Mutating a minibinder against a Vulcanisaeta CbiX/SirB domain

The starting design was a 71-residue minibinder that met its target, a CbiX/SirB N-terminal domain-containing protein from Vulcanisaeta, with two helices and a strand. Every structure and binding outcome described here came from computation, and none was measured.

Target sequence: MNPTSVLVITHGSRRSEFLDWFNDLEHYIKGRLGGLGSIAHVSIAHNEYSSPNWRDSLRELLRSGTKRVVIALAF

Starting binder sequence: SAKKVAERVVKVILEALEGKKFKPSTNKEAKKLAEKIGEELAKSPENKDKVIVVEPDGRAFLIISNGKVLN

Predicted structure:
């Protein structure tokens, strides 16, 4: 079986309230997707301004041997 | 709110995993990012499986398989 990894990419933001928003977003997404046997990994990353950036996160997923990725843009 | 965005994102992810077909996106900024994602995927030729880039509004922008864009 080739389980799927999920990568969610936000726009990122320099605004201070973004961190709280992002922590809530990550909590809700991982809570909903965690434990599903069809999903090997869930990562959330950013296009700009914030860490981790999407390139680093995608490279890490691919390095782990993932063969299928669903990428969701949360813009 | 983060919860509402998260629910939209989860819904489209689950639909993508179930094999639902999505309408193509015409968003220029999403297209540019999807092209950069495709370039990054091409650097790792052992990733031969399908990659789907989806938006929270139920559109799919890019399907990449075997290093090639399919839509």
């Amino acid at each position: 079986m080739n389980p799927t990894s999920v990568l969610v990419i936000t726009h990122g933001s320099r605004r201070s309230e973004f961190l709280d928003w992002f922590n809530d977003l990550e909590h809700y997404i991982k809570g909903r997707l965690g434990g599903l046997g069809s999903i090997a990994h869930v990562s959330i990353a950013h296009n700009e301004y914030s860490s981790p950036n999407w390139r680093d996160s995608l490279r890490e997923l691919l390095r782990s041997g993932t063969k299928r990725v669903v990428i969701a843009l949360a813009f | 709110s983060a919860k509402k965005v998260a629910e939209r994102v989860v819904k489209v992810i689950l639909e993508a995993l179930e094999g639902k077909k999505f309408k193509p996106s015409t968003n220029k900024e999403a297209k540019k990012l999807a092209e950069k994602i495709g370039e990054e995927l091409a650097k790792s030729p052992e990733n031969k499986d399908k990659v789907i880039v989806v938006e929270p509004d139920g559109r799919a922008f890019l399907i990449i398989s075997n290093g090639k864009v399919l839509n």

The binder's first helix lay along a largely hydrophobic surface that included target Trp21, Leu25, Tyr28, Ile29 and Leu33. Its second helix covered target Trp54, Leu58 and Leu62, and its strand formed backbone hydrogen bonds with target Ile71 and Leu73. Each round mutated the running best, initially this design. Mutated positions always belong to the binder.

Consider the first round, Ile13 to Trp with Ile37 to Leu, which was predicted to worsen binding greatly. Ile13 had sat against target Val6, Leu33 and Ala72. The tryptophan left Ala72 and reached target Leu36, Ile39 and Val70, while neighbouring binder valines lost contacts. Leu37 kept the partners of the isoleucine. The bulky ring may have disturbed the helix's fit, though neither mutation was tested alone, and both were dropped.

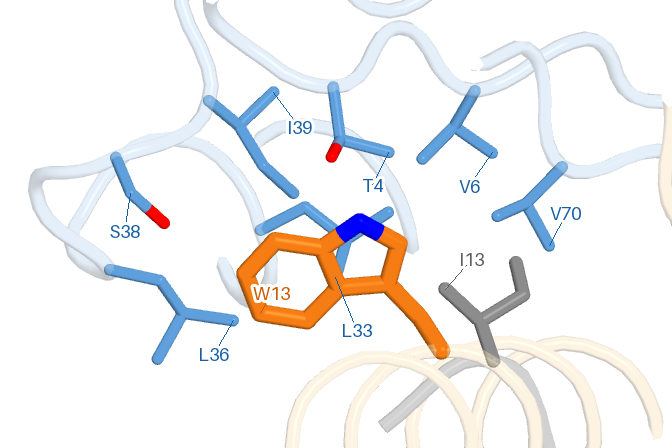
Ile13 to Trp near target Val6, Leu33, Leu36, Ile39 and Val70, with the old side chain gray, the new one orange and target residues blue. Only one of the repeated predictions is pictured each time, with dashes for its possible hydrogen bonds; the text goes by what most predictions agree on, which may be fewer bonds.

Predicted binding after Ala6 to Gln with Ala16 to Leu was about unchanged. Gln6 kept target Tyr28 but lost Ile29, and binder Ala2 slipped off target Asp24 and Leu25. Leu16 rested on target Val70, which the alanine had only grazed. Gains and losses may have cancelled, and the starting design stayed.

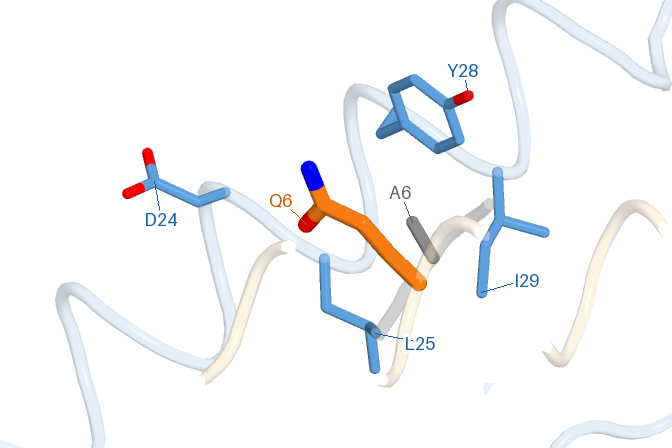
Ala6 to Gln beside target Asp24, Leu25, Tyr28 and Ile29.

For Ser1 to Met with Leu33 to Ile, the computed outlook was neutral. Position 1 only brushed target Trp21 either way. Ile33 exchanged the leucine's contacts with target Ile9, Trp54 and Leu73 for one with Phe75, suggesting that the original packing was dispensable. Neither mutation was kept.

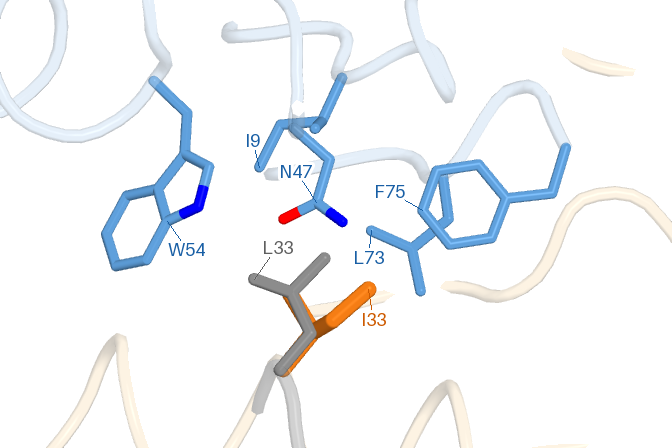
Leu33 to Ile among target Ile9, Trp54, Leu73 and Phe75.

The short version for Lys36 to Glu with Leu41 to Ile was no expected change. Glu36 stayed against target Trp54 and added a salt bridge to Arg55, but Ile41 largely withdrew from target Leu58 and Leu62. Better charge pairing may have offset poorer packing, and the pair was set aside.

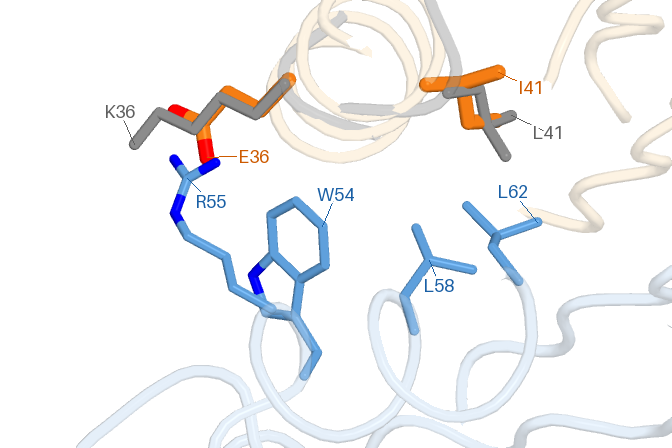
Lys36 to Glu and Leu41 to Ile with target Trp54, Arg55, Leu58 and Leu62.

With Leu33 to Val and Asn47 to Lys, the binder was predicted to be far tighter than the running best. The smaller Val33 only skimmed the leucine's former partners, and Lys47 gave up the asparagine's contact with target Leu62. However, binder Lys48 now touched target Lys67 and hydrogen-bonded to the backbone of Thr66, and binder Glu40 reached target Arg55. The second helix and following loop may have settled more comfortably, though the credit could not be divided. This became the running best.

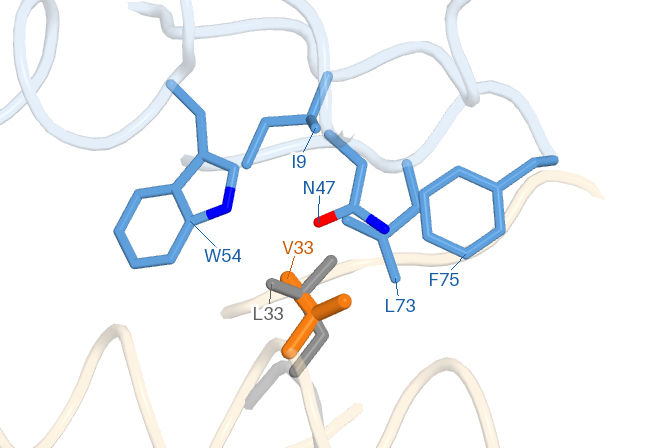
Leu33 to Val among target Ile9, Asn47, Trp54, Leu73 and Phe75.

Next came Ala2 to Ser with Leu17 to Arg, which tended to leave modelled binding alone. Ser2 kept target Trp21 and Leu25 but lost Asp24. Arg17 traded hydrophobic contact with target Thr4 and Ile39 for a hydrogen bond to Ser38, retaining a backbone bond to Arg68. Both ends of the helix seemed to tolerate polar residues, but neither mutation was adopted.

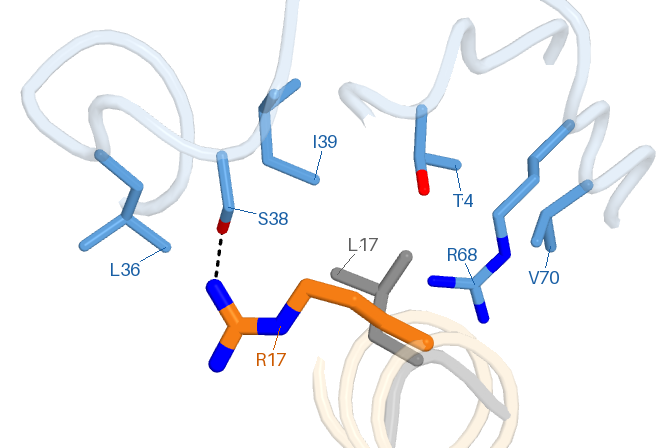
Leu17 to Arg near target Thr4, Ser38, Ile39 and Arg68.

After Ile13 to Val with Glu29 to Thr, predicted binding was much the same. Val13 held target Val6 and Leu33 but no longer reached Ala72. Thr29 lost the glutamate's hydrogen bond to target His11 and most of its contact with Phe75. These interactions apparently mattered little, and the running best stood.

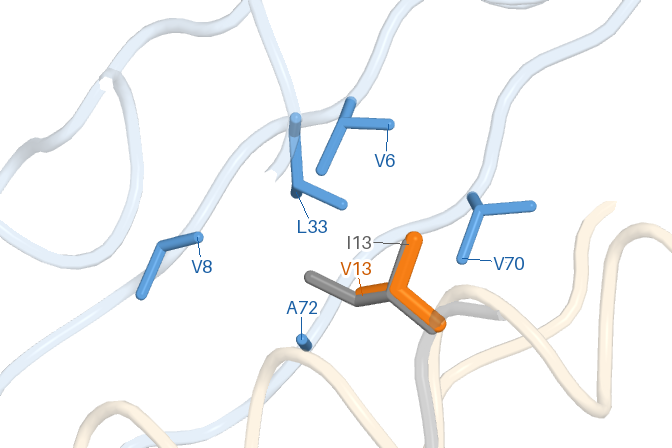
Ile13 to Val with target Val6, Leu33 and Ala72.

The predicted outlook for Ala2 to Phe with Ala6 to Leu was negative. Phe2 left target Asp24 and Leu25 for Phe18, keeping Trp21, and Leu6 touched target Leu25 instead of Ile29. Binder Lys3 and Val5 also lost contacts, so the larger side chains may have propped the helix away. Both were discarded.

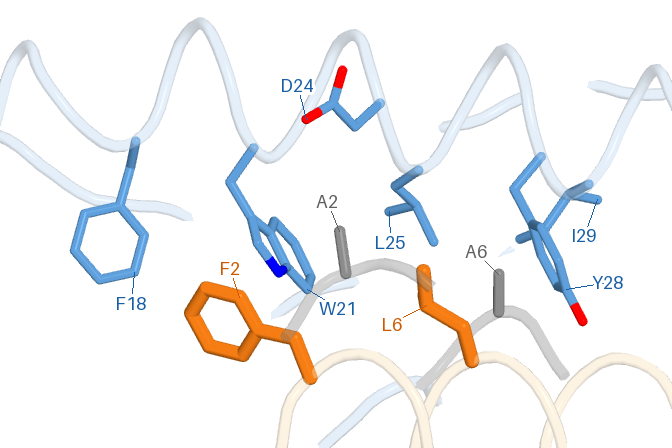
Ala2 to Phe and Ala6 to Leu near target Phe18, Trp21, Leu25, Tyr28 and Ile29.

In short, Ala6 to Leu with Ile52 to Phe was expected to bind worse. Leu6 again lost target Ile29, this time reaching Trp21 and Leu25. Phe52 kept its backbone bond to target Ile71 but lost the side-chain contact with Val70. Leu6 had now appeared in two weaker designs, which made it suspect without isolating it. The pair was dropped.

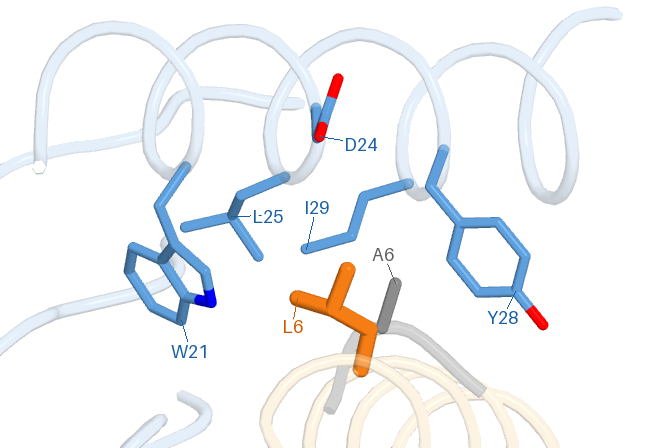
Ala6 to Leu beside target Trp21, Leu25, Tyr28 and Ile29.

Lys43 to Asp with Val54 to Ile left the binder predicted on par with the running best. Asp43 removed a positive charge near target Arg55 and Arg59 but found no lasting partner. Ile54 preserved the backbone bonds to target Ile71 and Leu73 while losing contact with Ala72. Relieving the repulsion brought no evident net benefit, and neither was kept.

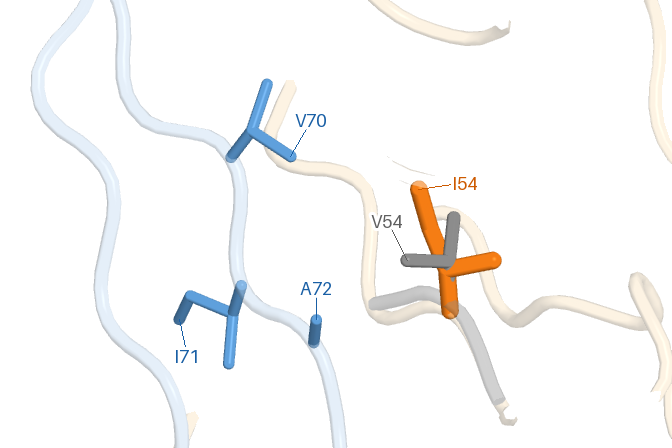
Val54 to Ile beside target Val70, Ile71 and Ala72.

Then came Glu7 to Lys with Lys48 to Pro, a pair predicted to improve binding. Glu7 had originally formed a salt bridge with target Arg32 but by now had no stable partner, whereas Lys7 lay against target Tyr28. Pro48 gave up target Thr66, kept Leu62 and Lys67, and added Val69. Proline may have stiffened the loop leading into the strand, and lysine's long chain suits an aromatic neighbour, so either could have helped. Both entered the running best.

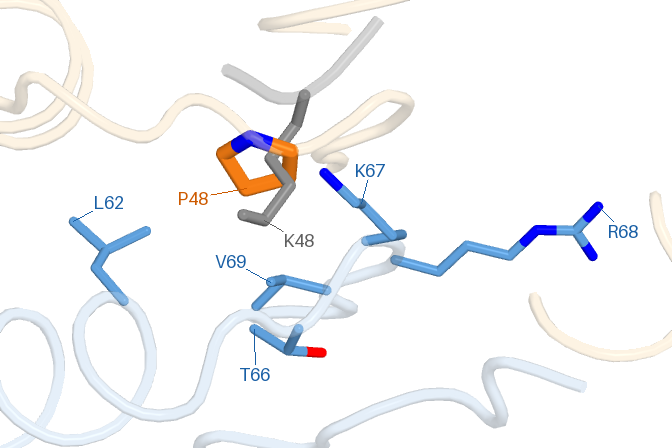
Lys48 to Pro near target Leu62, Thr66, Lys67 and Val69.

Modelled binding after Pro48 to Ala with Val51 to Phe was reduced. Ala48 retained only target Lys67. Phe51 reached beyond target Val69 to Leu58, Leu62 and Ile71, but binder Lys50 lost its backbone bond to target Lys67. The extra hydrophobic contact perhaps came at the cost of strand pairing, and the mutations were rejected.

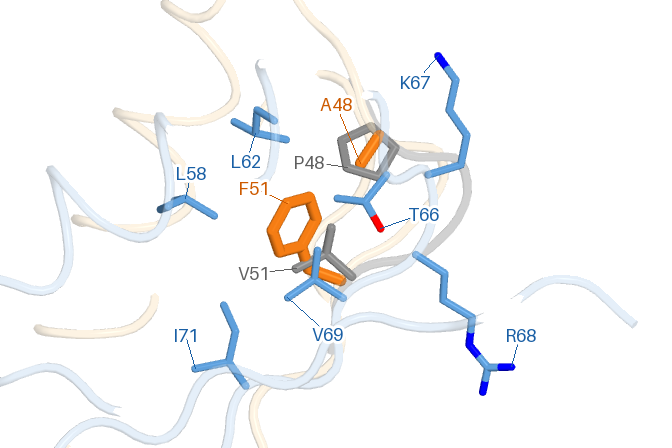
Pro48 to Ala and Val51 to Phe with target Leu58, Leu62, Lys67, Val69 and Ile71.

For Val9 to Glu with Val51 to Tyr, the computed outlook was strongly negative. Val9 had nestled against target Val8, Ile29 and Ala74, and the glutamate kept only Ala74. Tyr51, like the valine, touched only target Val69. A charge in a hydrophobic patch was a plausible cause, although the tyrosine may have contributed. Neither went forward.

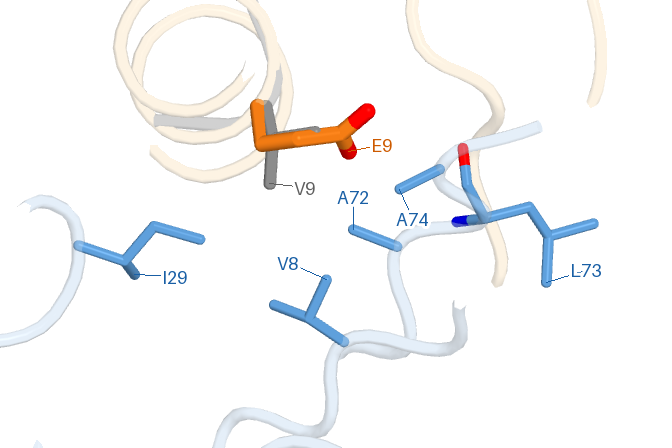
Val9 to Glu among target Val8, Ile29 and Ala74.

The short answer for Ala16 to Asn with Ile52 to Val was little predicted change. Asn16 loosened its contact with target Val70. Val52 kept that same partner and the backbone bonds to target Val69 and Ile71, as suits a small, strand-favouring residue. The running best remained.

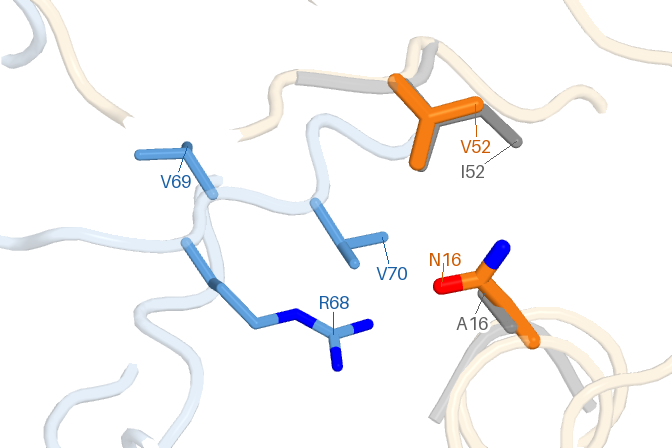
Ile52 to Val and Ala16 to Asn near target Arg68, Val69 and Val70.

With Pro48 to Phe and Pro56 to Trp, the binder was expected to be looser than the running best. Phe48 lost target Val69, as Ala48 had. Trp56 replaced packing against target Leu73 with a backbone bond to it and touched Ala74, while binder Val5 and Ala6 lost contacts. Either proline might have been holding a useful loop shape, and both were retained.

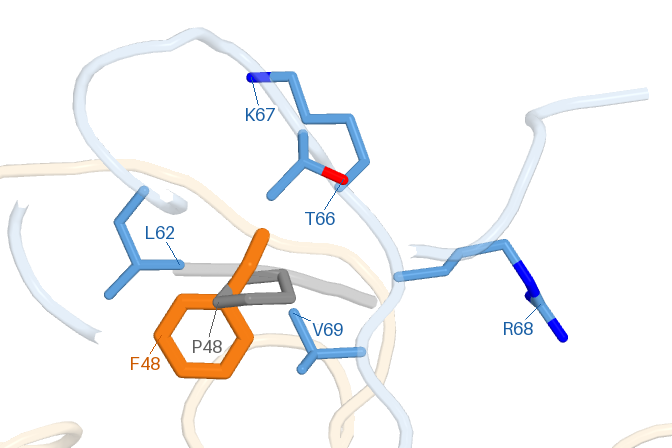
Pro48 to Phe near target Leu62, Lys67 and Val69.

Now consider Ala6 to Phe with Ile37 to Trp, which tended to worsen modelled binding. Phe6 lost target Ile29 and took up Trp21 and Asp24, while binder Ala2 lost both of those and Leu25. Trp37 added target Ile9 and Leu73 to Trp54 and Ile71. Each ring touched more of the target, yet one or both probably crowded the helices. They were dropped.

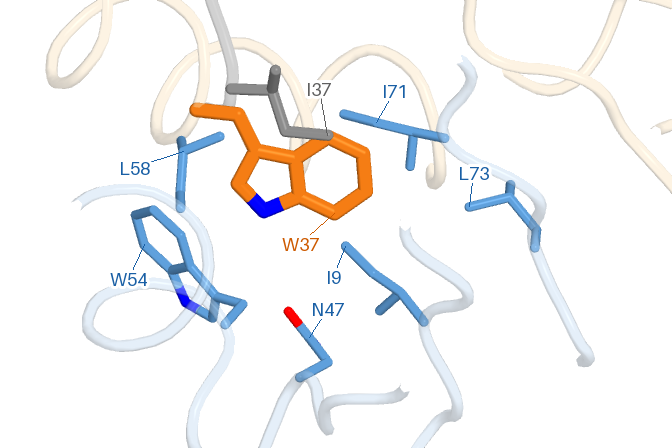
Ile37 to Trp among target Ile9, Trp54, Ile71 and Leu73.

Predicted binding after Glu40 to Lys with Ile52 to Val was sharply reduced. Glu40 had leaned on target Trp54 and formed a salt bridge with Arg59, and Lys40 instead put a like charge beside that arginine. The binder shifted position, its Ala2 leaving its usual partners and Val52 losing target Val70. Because Val52 had been tolerated earlier, the charge reversal was the likelier cause. The running best was unchanged.

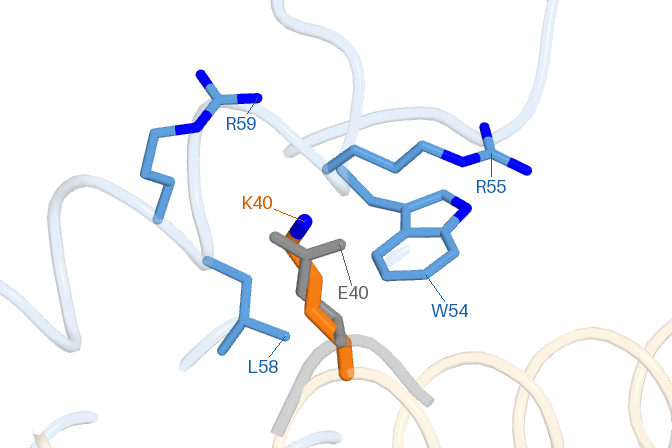
Glu40 to Lys near target Trp54, Arg55, Leu58 and Arg59.

The modelled outlook for Asp49 to Val with Ile52 to Tyr was very poor. Val49 lost the backbone bond to target Lys67, and Tyr52 lost both the backbone bond to target Val69 and the contact with Val70. This end of the strand pairing appeared to fray, and neither mutation was kept.

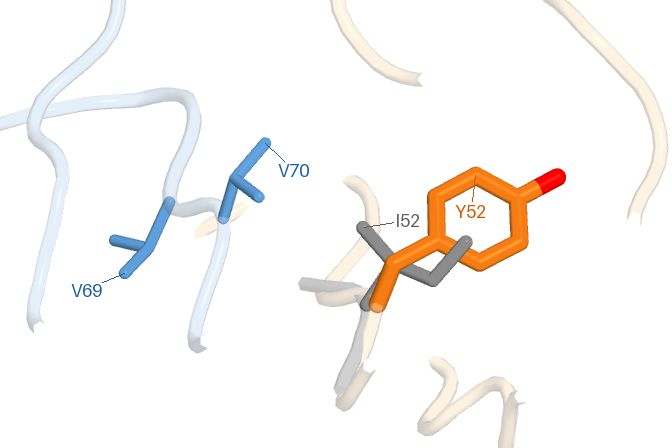
Ile52 to Tyr beside target Val69 and Val70.

The best design overall carried Glu7 to Lys, Leu33 to Val, Asn47 to Lys and Lys48 to Pro. It was predicted to bind far better than the start, with a confidently modelled interface.

Final binder sequence: SAKKVAKRVVKVILEALEGKKFKPSTNKEAKKVAEKIGEELAKSPEKPDKVIVVEPDGRAFLIISNGKVLN

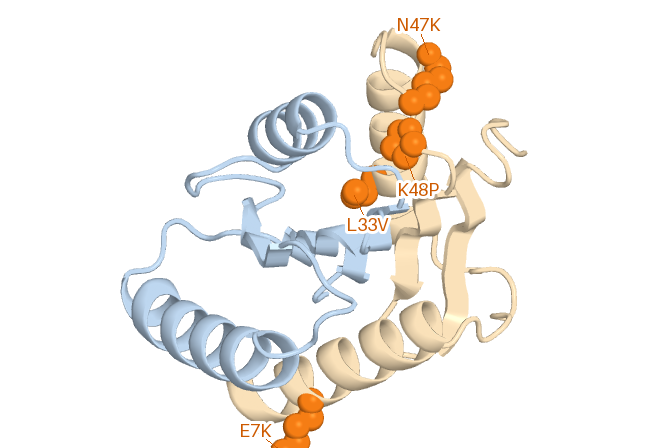
The final complex, with the target pale blue, the binder pale orange and side chains that differ from the start as orange spheres.

For this target, the predictions favor a close fit with modest side chains, bearing in mind that every mutation was tested in a pair. On the binder's first helix, they favor small residues at 2 and 6 against target Trp21 to Ile29, valine at 9, isoleucine or valine at 13, and Lys7 beside target Tyr28. On the second, they favor Val33, in company with Lys47, along with Ile37 against target Trp54 and an acidic residue at 40 facing target Arg59. Pro48 should lead into a strand that pairs with the target's backbone from Lys67 to Leu73, with Asp49, Val51 and isoleucine or valine at 52. They argue against a charge at binder position 9, a positive residue at 40, and large aromatics in the helix faces or strand, even where those rings touch more of the target.